This is a computational design problem: a minibinder of 83 residues against the KOW domain-containing protein from Halteria grandinella.

Target sequence: MLKSEKTALYGARQAKRSRSRSPKKEQKDLKKLKWVLPNIIIRCISKKVADGKLYNRKLRITDVPSAYQFLAIPIEGENVVYDCLREKDVETVIPKDGGEVAVLKGEYKGEVGKVIGRDKKKEKVTVQVGMMDIIEVSLDDCCSVYK

Starting binder sequence: DDEEDERRKRGREEGSKKLNPILTILRKIKIILIRGFKGEIRKMKKAGVPEEVVEEFEKYAKKILQGLDEILEKLQKIKDKLQ

Computed backbone of the complex, before any changes:
Amino acid sequence: MLKSEKTALYGARQAKRSRSRSPKKEQKDLKKLKWVLPNIIIRCISKKVADGKLYNRKLRITDVPSAYQFLAIPIEGENVVYDCLREKDVETVIPKDGGEVAVLKGEYKGEVGKVIGRDKKKEKVTVQVGMMDIIEVSLDDCCSVYK
Amino acid sequence: DDEEDERRKRGREEGSKKLNPILTILRKIKIILIRGFKGEIRKMKKAGVPEEVVEEFEKYAKKILQGLDEILEKLQKIKDKLQ
């Protein structure tokens, strides 16, 4: 929505001089988030964001405040919340067998399961999502949960 | 990347390494059991086995899996203490 109130023009509409310039639309299209969830562990694969300070580092997603933005903090190192990451800048982290993962896609999206097997050749992970329910998902469709 | 992280921790995980084959085998057995139980349940339903009998089989199948989960949990705790 536009905040297109020109400072010099809008006194009559409200009689009040609350003039503000409308925010300019983003010059780049924001890409709607597809898979990120709060409390998962991701790895930054971008050499450019944050002047390269995040490259190859693991972060925990702390909050997803909108459909277009998520916040993350490094697992180790500085206690700084970063808001500059896009989904293309990060990849999922897969824990060892027995670890917990969030399912990022499909019928069980948003559920937490346990890794009980991994097929490196097919790049698939076997996840137990219920007592007698297992699924196989790609490495991109599940992600380690922060404990 | 995960494989590299494990190599960097190699020195402190020597005792934990002895339990990894057992945990791996037990998790494979768990997968086999889940698939086998679901397959048998599917066969029973197709054959017209009364739902009450199928539910009783499923009850015992879940008890077996629950017991295996408890064993896995205890072994994992032992492994964690060895780190």

The structures here are computed, and every effect on binding is a model's reasonable guess, not a laboratory measurement.

### N20D with R27Y

Q: Would the binder bind better or worse after N20D, in a loop, and R27Y, on helix 2?

A: Far better, by prediction, so both edits are carried into the running best. Arg27 rests against the target's Asp97. Tyr27 keeps that contact and adds Gly98 and Ile116, while the binding pose shifts. A likely reason is that an uncharged aromatic ring covers nonpolar Ile116 better than a charged chain does. Residue 20 has no steady target contact as Asn or Asp, though its share in the gain isn't isolated.

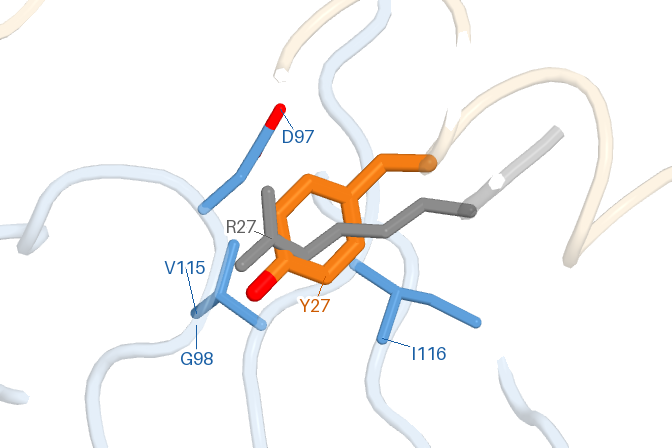
R27Y close up, with the old side chain in gray, the new one in orange and target residues Asp97, Gly98, Val115 and Ile116 in blue. The close-ups each come from a single predicted structure, whose polar contacts are dashed; only those that persist from model to model count as bonds in the text.

### R10N with S16H

Q: Say we engineered R10N, on helix 1, and S16H, in the loop after it, into the binder. Gain, loss, or no real change in binding?

A: No real change is predicted, and the running best stays as it was. Arg10 hydrogen-bonds to the target's Asn56 but also sits near Arg43, another positive charge. Asn10 gives up both, and His16 only grazes Lys120. Perhaps losing a hydrogen bond and losing a repulsion roughly cancel.

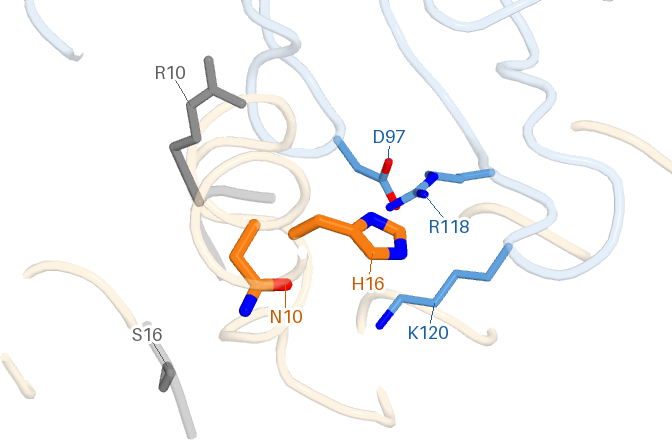
R10N and S16H with the old binder laid onto the new pose, near target residues Asp97, Arg118 and Lys120.

### E6R with R8V

Q: Would the E6R and R8V variant, edited twice on helix 1, outcompete the running best for the target?

A: Plausibly not; the two look evenly matched in the predictions, and neither edit is kept. Residue 6 has no steady target contact as Glu or as Arg. Arg8 lightly meets the target's Glu91 and Asp140, and Val8 keeps only a light touch on Glu91. With so little contact at stake, a small effect is unsurprising, even though Ala61 on helix 3 also loses its contact with Met132.

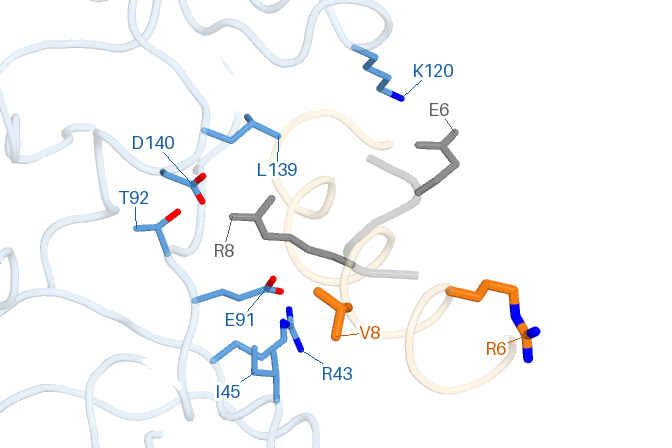
E6R and R8V beside target residues Arg43, Ile45, Glu91, Thr92, Lys120, Leu139 and Asp140.

### D2N with E4Y

Q: What consequence do D2N and E4Y, near the start of helix 1, have for the binding of the binder to the target?

A: None; binding is predicted to be unchanged, so the running best stands. Asp2 and Glu4 have no steady contact with the target. Asn2 gains none, but Tyr4 reaches Ser46 and Asp89 and hydrogen-bonds to Asp89 as the pose shifts. These new contacts bring no predicted benefit, and the contacts alone don't say why.

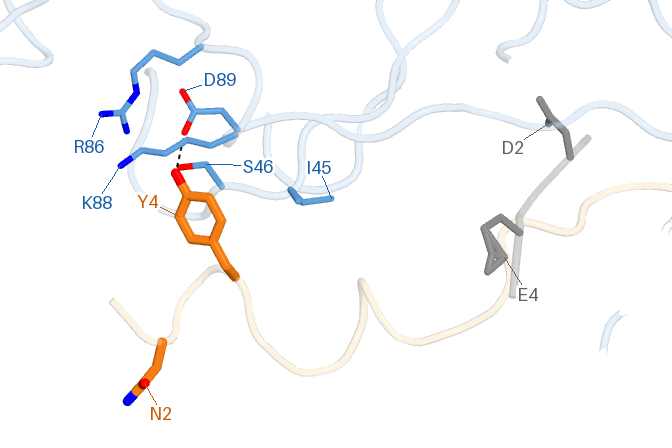
D2N and E4Y with the old binder laid onto the new pose, near target residues Ile45, Ser46, Arg86, Lys88 and Asp89.

### R8Y with K38R

Q: Would the binder bind better or worse after R8Y, on helix 1, and K38R, on helix 2?

A: Neither; predicted binding is about the same, and the running best doesn't change. Lys38 lies against the target's Met132, hydrogen-bonds to its backbone and forms a salt bridge with Asp133. Arg38 keeps all three interactions, as might be expected when one long, positive side chain replaces another. Tyr8 loses Arg8's light contacts with Glu91 and Asp140.

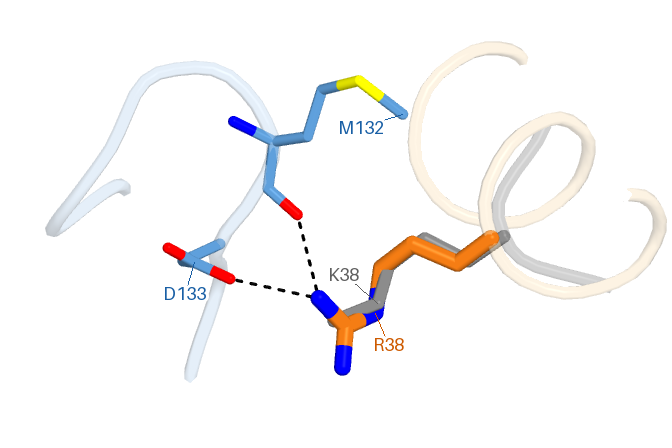
K38R beside target residues Met132 and Asp133.

### D1E with D2W

Q: Say we engineered D1E and D2W, at the very start of the chain, into the binder. Gain, loss, or no real change in binding?

A: No real change, according to the model, so both edits are left out. Neither position has a steady target contact before or after, although the pose shifts. Even a large aromatic side chain like Trp2 probably adds little if it finds no surface to rest on.

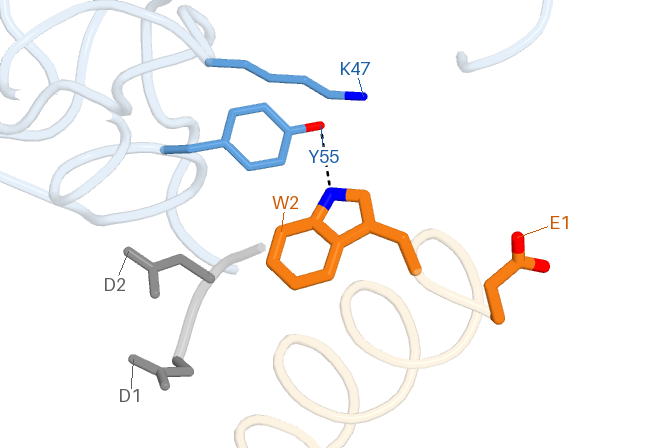
D1E and D2W with the old binder laid onto the new pose, near target residues Lys47 and Tyr55.

### R8Q with L65W

Q: Would the variant with R8Q, on helix 1, and L65W, on helix 3, outcompete the running best for the target?

A: No, plausibly it would lose, and by a wide predicted margin. The running best is retained. Leu65 lies against the target's Met131. Trp65 touches both Met131 and Met132 and hydrogen-bonds to the backbone of Met131, yet the pose shifts, Arg35 leaves Ile134 and Ala61 leaves Met132. Trp may simply be too bulky here. Gln8 also loses Arg8's light contacts, so the blame isn't fully isolated.

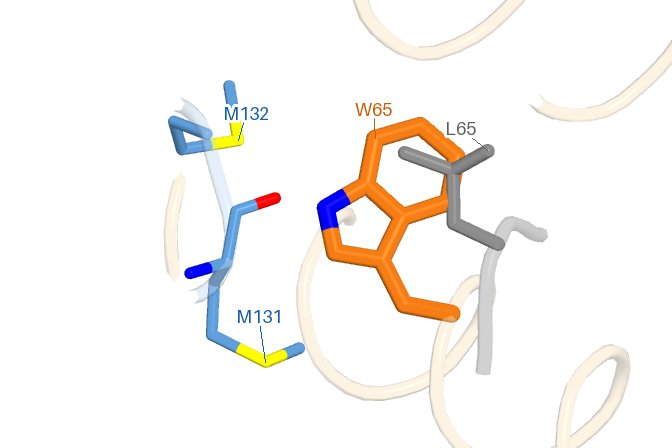
L65W beside target residues Met131 and Met132.

### E6D with R8Y

Q: What consequence do E6D and R8Y, both on helix 1, have for the binding of the binder to the target?

A: None; binding is predicted to stay the same, as does the running best. Residue 6 keeps its negative charge and still has no steady target contact. Tyr8 gives up Arg8's slight contacts with Glu91 and Asp140. Those contacts are probably too weak for their loss to matter much.

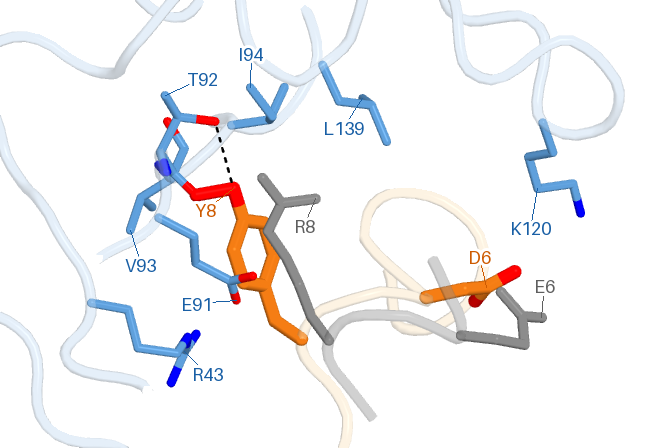
E6D and R8Y beside target residues Arg43, Glu91, Thr92, Val93, Ile94, Lys120 and Leu139.

### Y27H with I31A

Q: Would the binder bind better or worse after Y27H and I31A, both on helix 2?

A: Worse, apparently, in the predictions, so the running best keeps Tyr27 and Ile31. His27 still meets the target's Asp97, Gly98 and Ile116. Ile31 covers Ile116 and Thr126, whereas Ala31 reaches only Ile116. The smaller side chain probably leaves nonpolar surface uncovered, but the two edits came together and His27 may contribute.

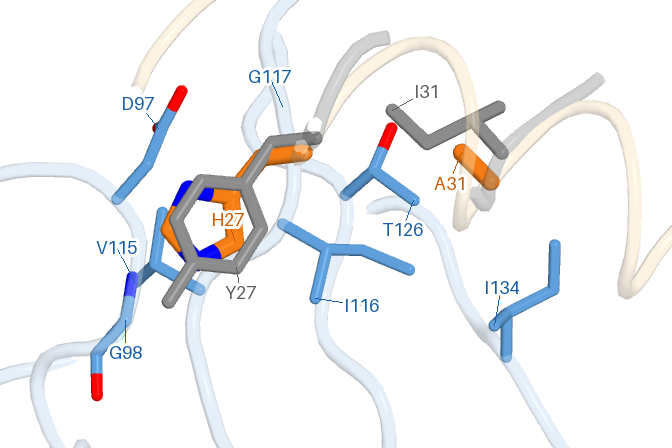
Y27H and I31A beside target residues Asp97, Gly98, Val115, Ile116, Gly117, Thr126 and Ile134.

### E3D with Y27L

Q: Say we engineered E3D, on helix 1, and Y27L, on helix 2, into the binder. Gain, loss, or no real change in binding?

A: Loss, by prediction, and the running best remains. Glu3 has no steady target contact, while Asp3 forms salt bridges with Arg43 and Lys58. After a shift in pose, Asp5 also pairs with Arg43. Leu27 keeps Asp97 and Ile116 but loses Gly98. Leu lacks Tyr's aromatic ring and hydroxyl, which may cost more than the new charge pairs return, though neither edit is tested alone.

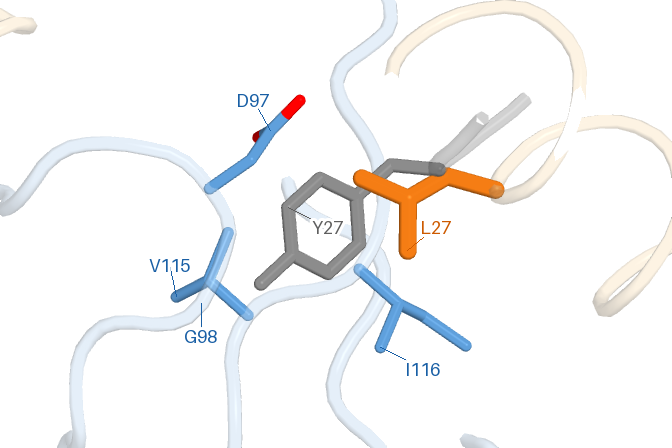
Y27L beside target residues Asp97, Gly98, Val115 and Ile116.

### R7L with I41Y

Q: Would the variant with R7L, on helix 1, and I41Y, on helix 2, outcompete the running best for the target?

A: No, plausibly it would lose; its predicted binding is worse, and neither edit is adopted. Arg7 lightly meets the target's Glu91, and Ile41 lightly meets Met132. Leu7 and Tyr41 hold neither contact. The pose also shifts, and Ala61 comes away from Met132. Leu cannot offer Glu91 a positive charge, but the pair doesn't show which edit does the harm.

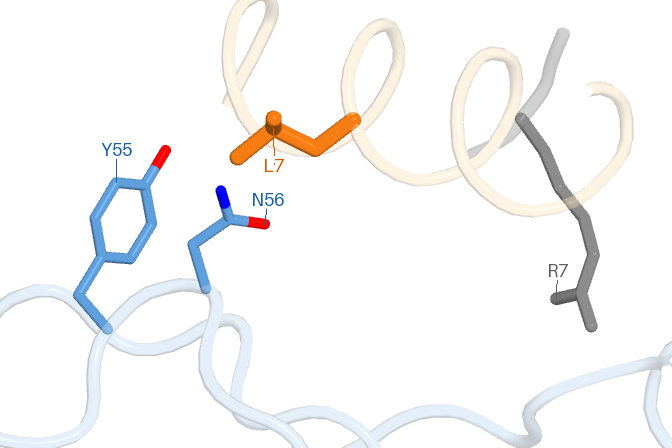
R7L with the old binder laid onto the new pose, near target residues Tyr55 and Asn56.

### D5N with R10I

Q: What consequence do D5N and R10I, both on helix 1, have for the binding of the binder to the target?

A: None; predicted binding is unchanged, and so is the running best. Asp5 has no steady contact, whereas Asn5 meets Ile45 and Ser46 and hydrogen-bonds to Asp89 and to the backbone of Lys88. Ile10 loses Arg10's hydrogen bond to Asn56, along with its closeness to Arg43. Arg8 now hydrogen-bonds to Asn56 instead, which may help make up the difference.

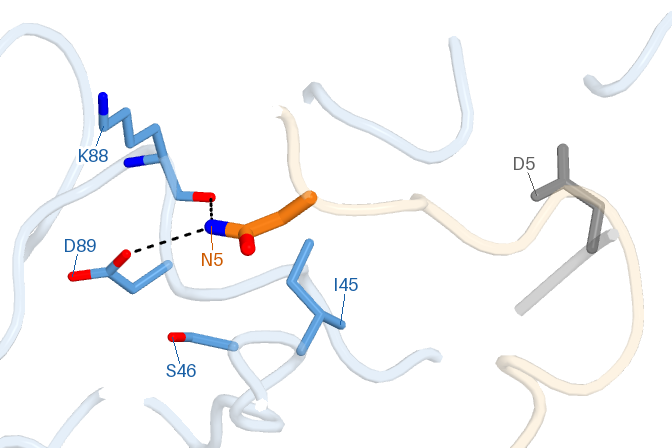
D5N with the old binder laid onto the new pose, near target residues Ile45, Ser46, Lys88 and Asp89.

### E3Q with Y27W

Q: Would the binder bind better or worse after E3Q, on helix 1, and Y27W, on helix 2?

A: Worse, the model suggests, so Tyr27 stays in the running best. Trp27 keeps Tyr27's contacts with the target's Asp97, Gly98 and Ile116 and adds Lys114, while the pose shifts. Residue 3 has no steady contact either way. The contact changes don't explain the loss; Trp's extra size is one possible cause.

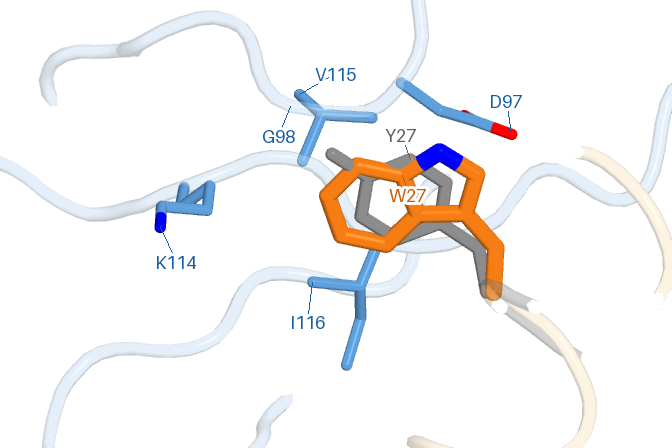
Y27W beside target residues Asp97, Gly98, Lys114, Val115 and Ile116.

### E6Y with I34V

Q: Say we engineered E6Y, on helix 1, and I34V, on helix 2, into the binder. Gain, loss, or no real change in binding?

A: Loss is predicted, and the running best is unchanged. Val34 still meets the same two target residues as Ile34, Met132 and Ile134, but it is smaller and may fill the space less well. Tyr6 adds only a faint contact with Ile45. The pose shifts and Ala61 loses Met132, so the cause can't be pinned on one edit.

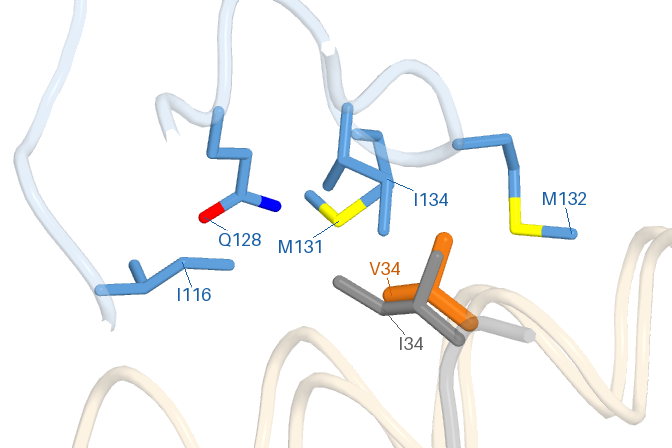
I34V beside target residues Ile116, Gln128, Met131, Met132 and Ile134.

### D2H with I31F

Q: Would the variant with D2H, on helix 1, and I31F, on helix 2, outcompete the running best for the target?

A: No, plausibly it would lose, with worse predicted binding, so Ile31 is retained. Phe31 keeps the contacts with the target's Ile116 and Thr126 and adds Ile134. However, the pose shifts and Arg35 loses its salt bridge with Glu136. The larger ring may crowd its surroundings. His2, like Asp2, has no steady contact, though its effect isn't separated out.

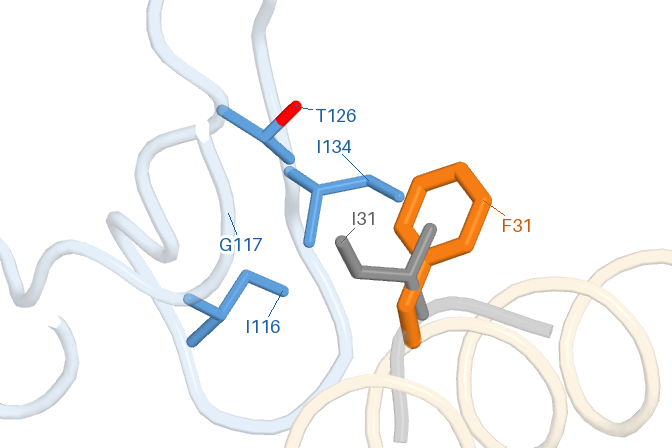
I31F beside target residues Ile116, Gly117, Thr126 and Ile134.

### E4Y with R8E

Q: What consequence do E4Y and R8E, both on helix 1, have for the binding of the binder to the target?

A: None; binding is predicted to hold steady, and the running best carries on unaltered. Tyr4 finds no steady contact this time. Glu8 swaps Arg8's light contacts with Glu91 and Asp140 for one with Ile45, while Arg12 gains contact with Thr92. Even reversing the charge at residue 8 seems tolerable in this pairing, perhaps because Arg8's contacts are slight.

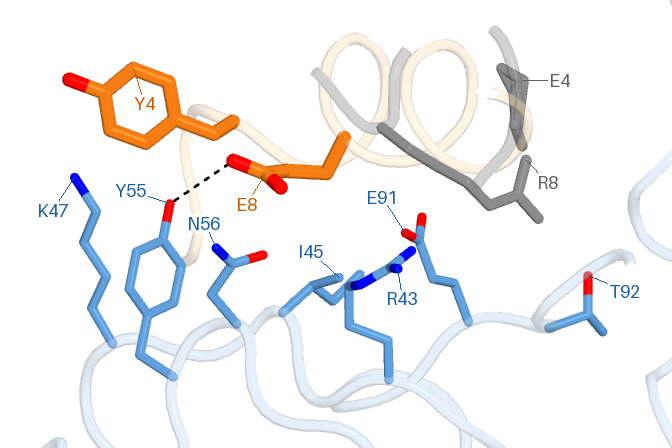
E4Y and R8E beside target residues Arg43, Ile45, Lys47, Tyr55, Asn56, Glu91 and Thr92.

### A61F with K62V

Q: Would the binder bind better or worse after A61F and K62V, neighbors on helix 3?

A: Worse, in the model's estimate, and the running best keeps both original residues. Ala61 and Phe61 each touch the target's Met132. Lys62 spans Met131 and Met132, but the shorter Val62 reaches only Met131. The pose shifts, and Lys38 loses its contact with Met132. Phe's bulk may push the helix out of place, but Val62 could equally be responsible.

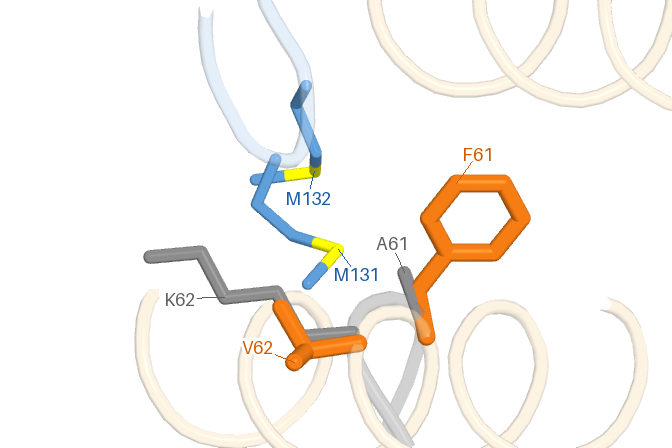
A61F and K62V beside target residues Met131 and Met132.

### R10N with R35K

Q: Say we engineered R10N, on helix 1, and R35K, on helix 2, into the binder. Gain, loss, or no real change in binding?

A: No real change in predicted binding, so neither edit is taken up. Asn10 again drops both the hydrogen bond to Asn56 and the nearby like charge of Arg43. Lys35 still lies against Ile134 but loses Arg35's salt bridge with Glu136. That exposed charge pair may contribute little overall.

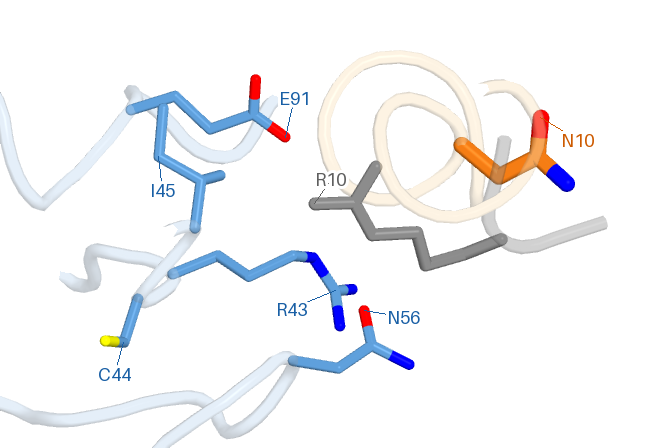
R10N beside target residues Arg43, Cys44, Ile45, Asn56 and Glu91.

### D5Y with R10N

Q: Would the variant with D5Y and R10N, both on helix 1, outcompete the running best for the target?

A: Yes, plausibly it would; its predicted binding is better, and both edits join the running best. Tyr5 has no steady target contact, and Asn10 only skims Lys120. Nearby, Glu3 now hydrogen-bonds to Tyr55 and Glu4 rests on Ile45. Removing Arg10's positive charge from beside Arg43 may help, but R10N brought no gain in two other pairings. The direct contacts of the edited residues don't explain the improvement.

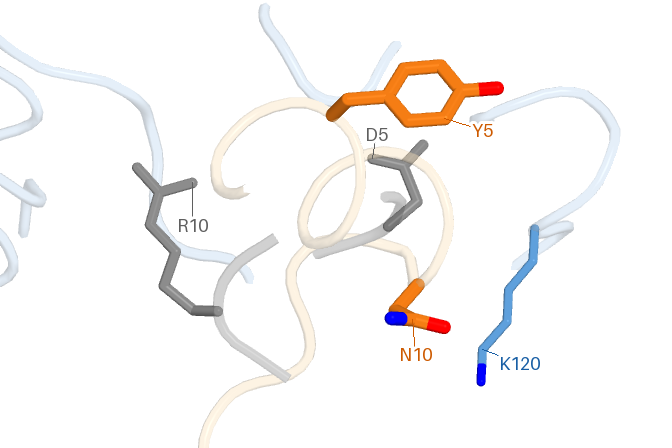
D5Y and R10N with the old binder laid onto the new pose, near target residue Lys120.

### The best design overall

Q: Which design comes out ahead?

A: The one carrying N20D, R27Y, D5Y and R10N, which is predicted to bind far better than the starting design.

Its sequence: DDEEYERRKNGREEGSKKLDPILTILYKIKIILIRGFKGEIRKMKKAGVPEEVVEEFEKYAKKILQGLDEILEKLQKIKDKLQ

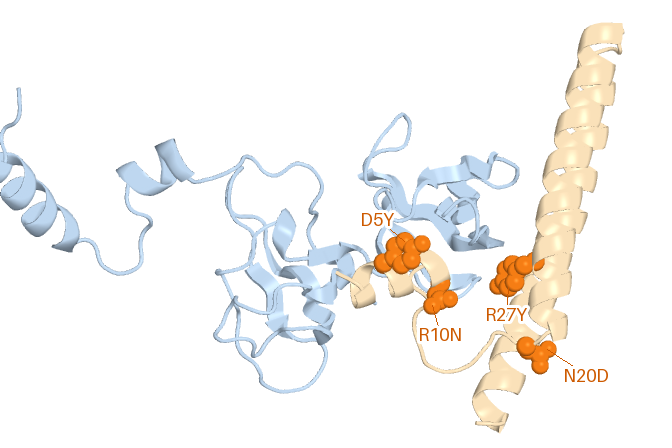
The whole complex, with the target in pale blue, the binder in pale orange and the side chains that differ from the start as orange spheres.

### What this target wants from a binder

Q: Which positions carry the interface, and what should each one hold?

A: The predictions favor a helix 2 with a fitted, mostly nonpolar face. Tyr suits position 27, against Asp97, Gly98 and Ile116; His, Leu and Trp all do worse there, each alongside another edit. Ile suits position 31, over Ile116 and Thr126, where smaller Ala and larger Phe both accompany losses. Ile also looks best at 34, against Met132 and Ile134. Position 38 wants a long positive chain for Asp133 and Met132, and Lys or Arg will do. Position 35 tolerates either as well.

Helix 3 meets Met131 and Met132 through Ala61, Lys62 and Leu65. Large aromatics look risky here: L65W accompanies the heaviest loss, and A61F with K62V also does worse, though no edit is isolated.

Helix 1 is more forgiving. Positions 1, 2, 4, 6 and 8 accept varied side chains with little predicted effect, at least in some pairings. Arg10 is dispensable, and Asn there helps only together with Tyr5. Arg7, close to Glu91, is worth keeping, since R7L with I41Y does worse.

Q: What should be avoided?

A: Trading a well-fitted side chain for a bulkier one just to collect contacts. Several variants gain contacts and are still predicted to bind no better, or worse.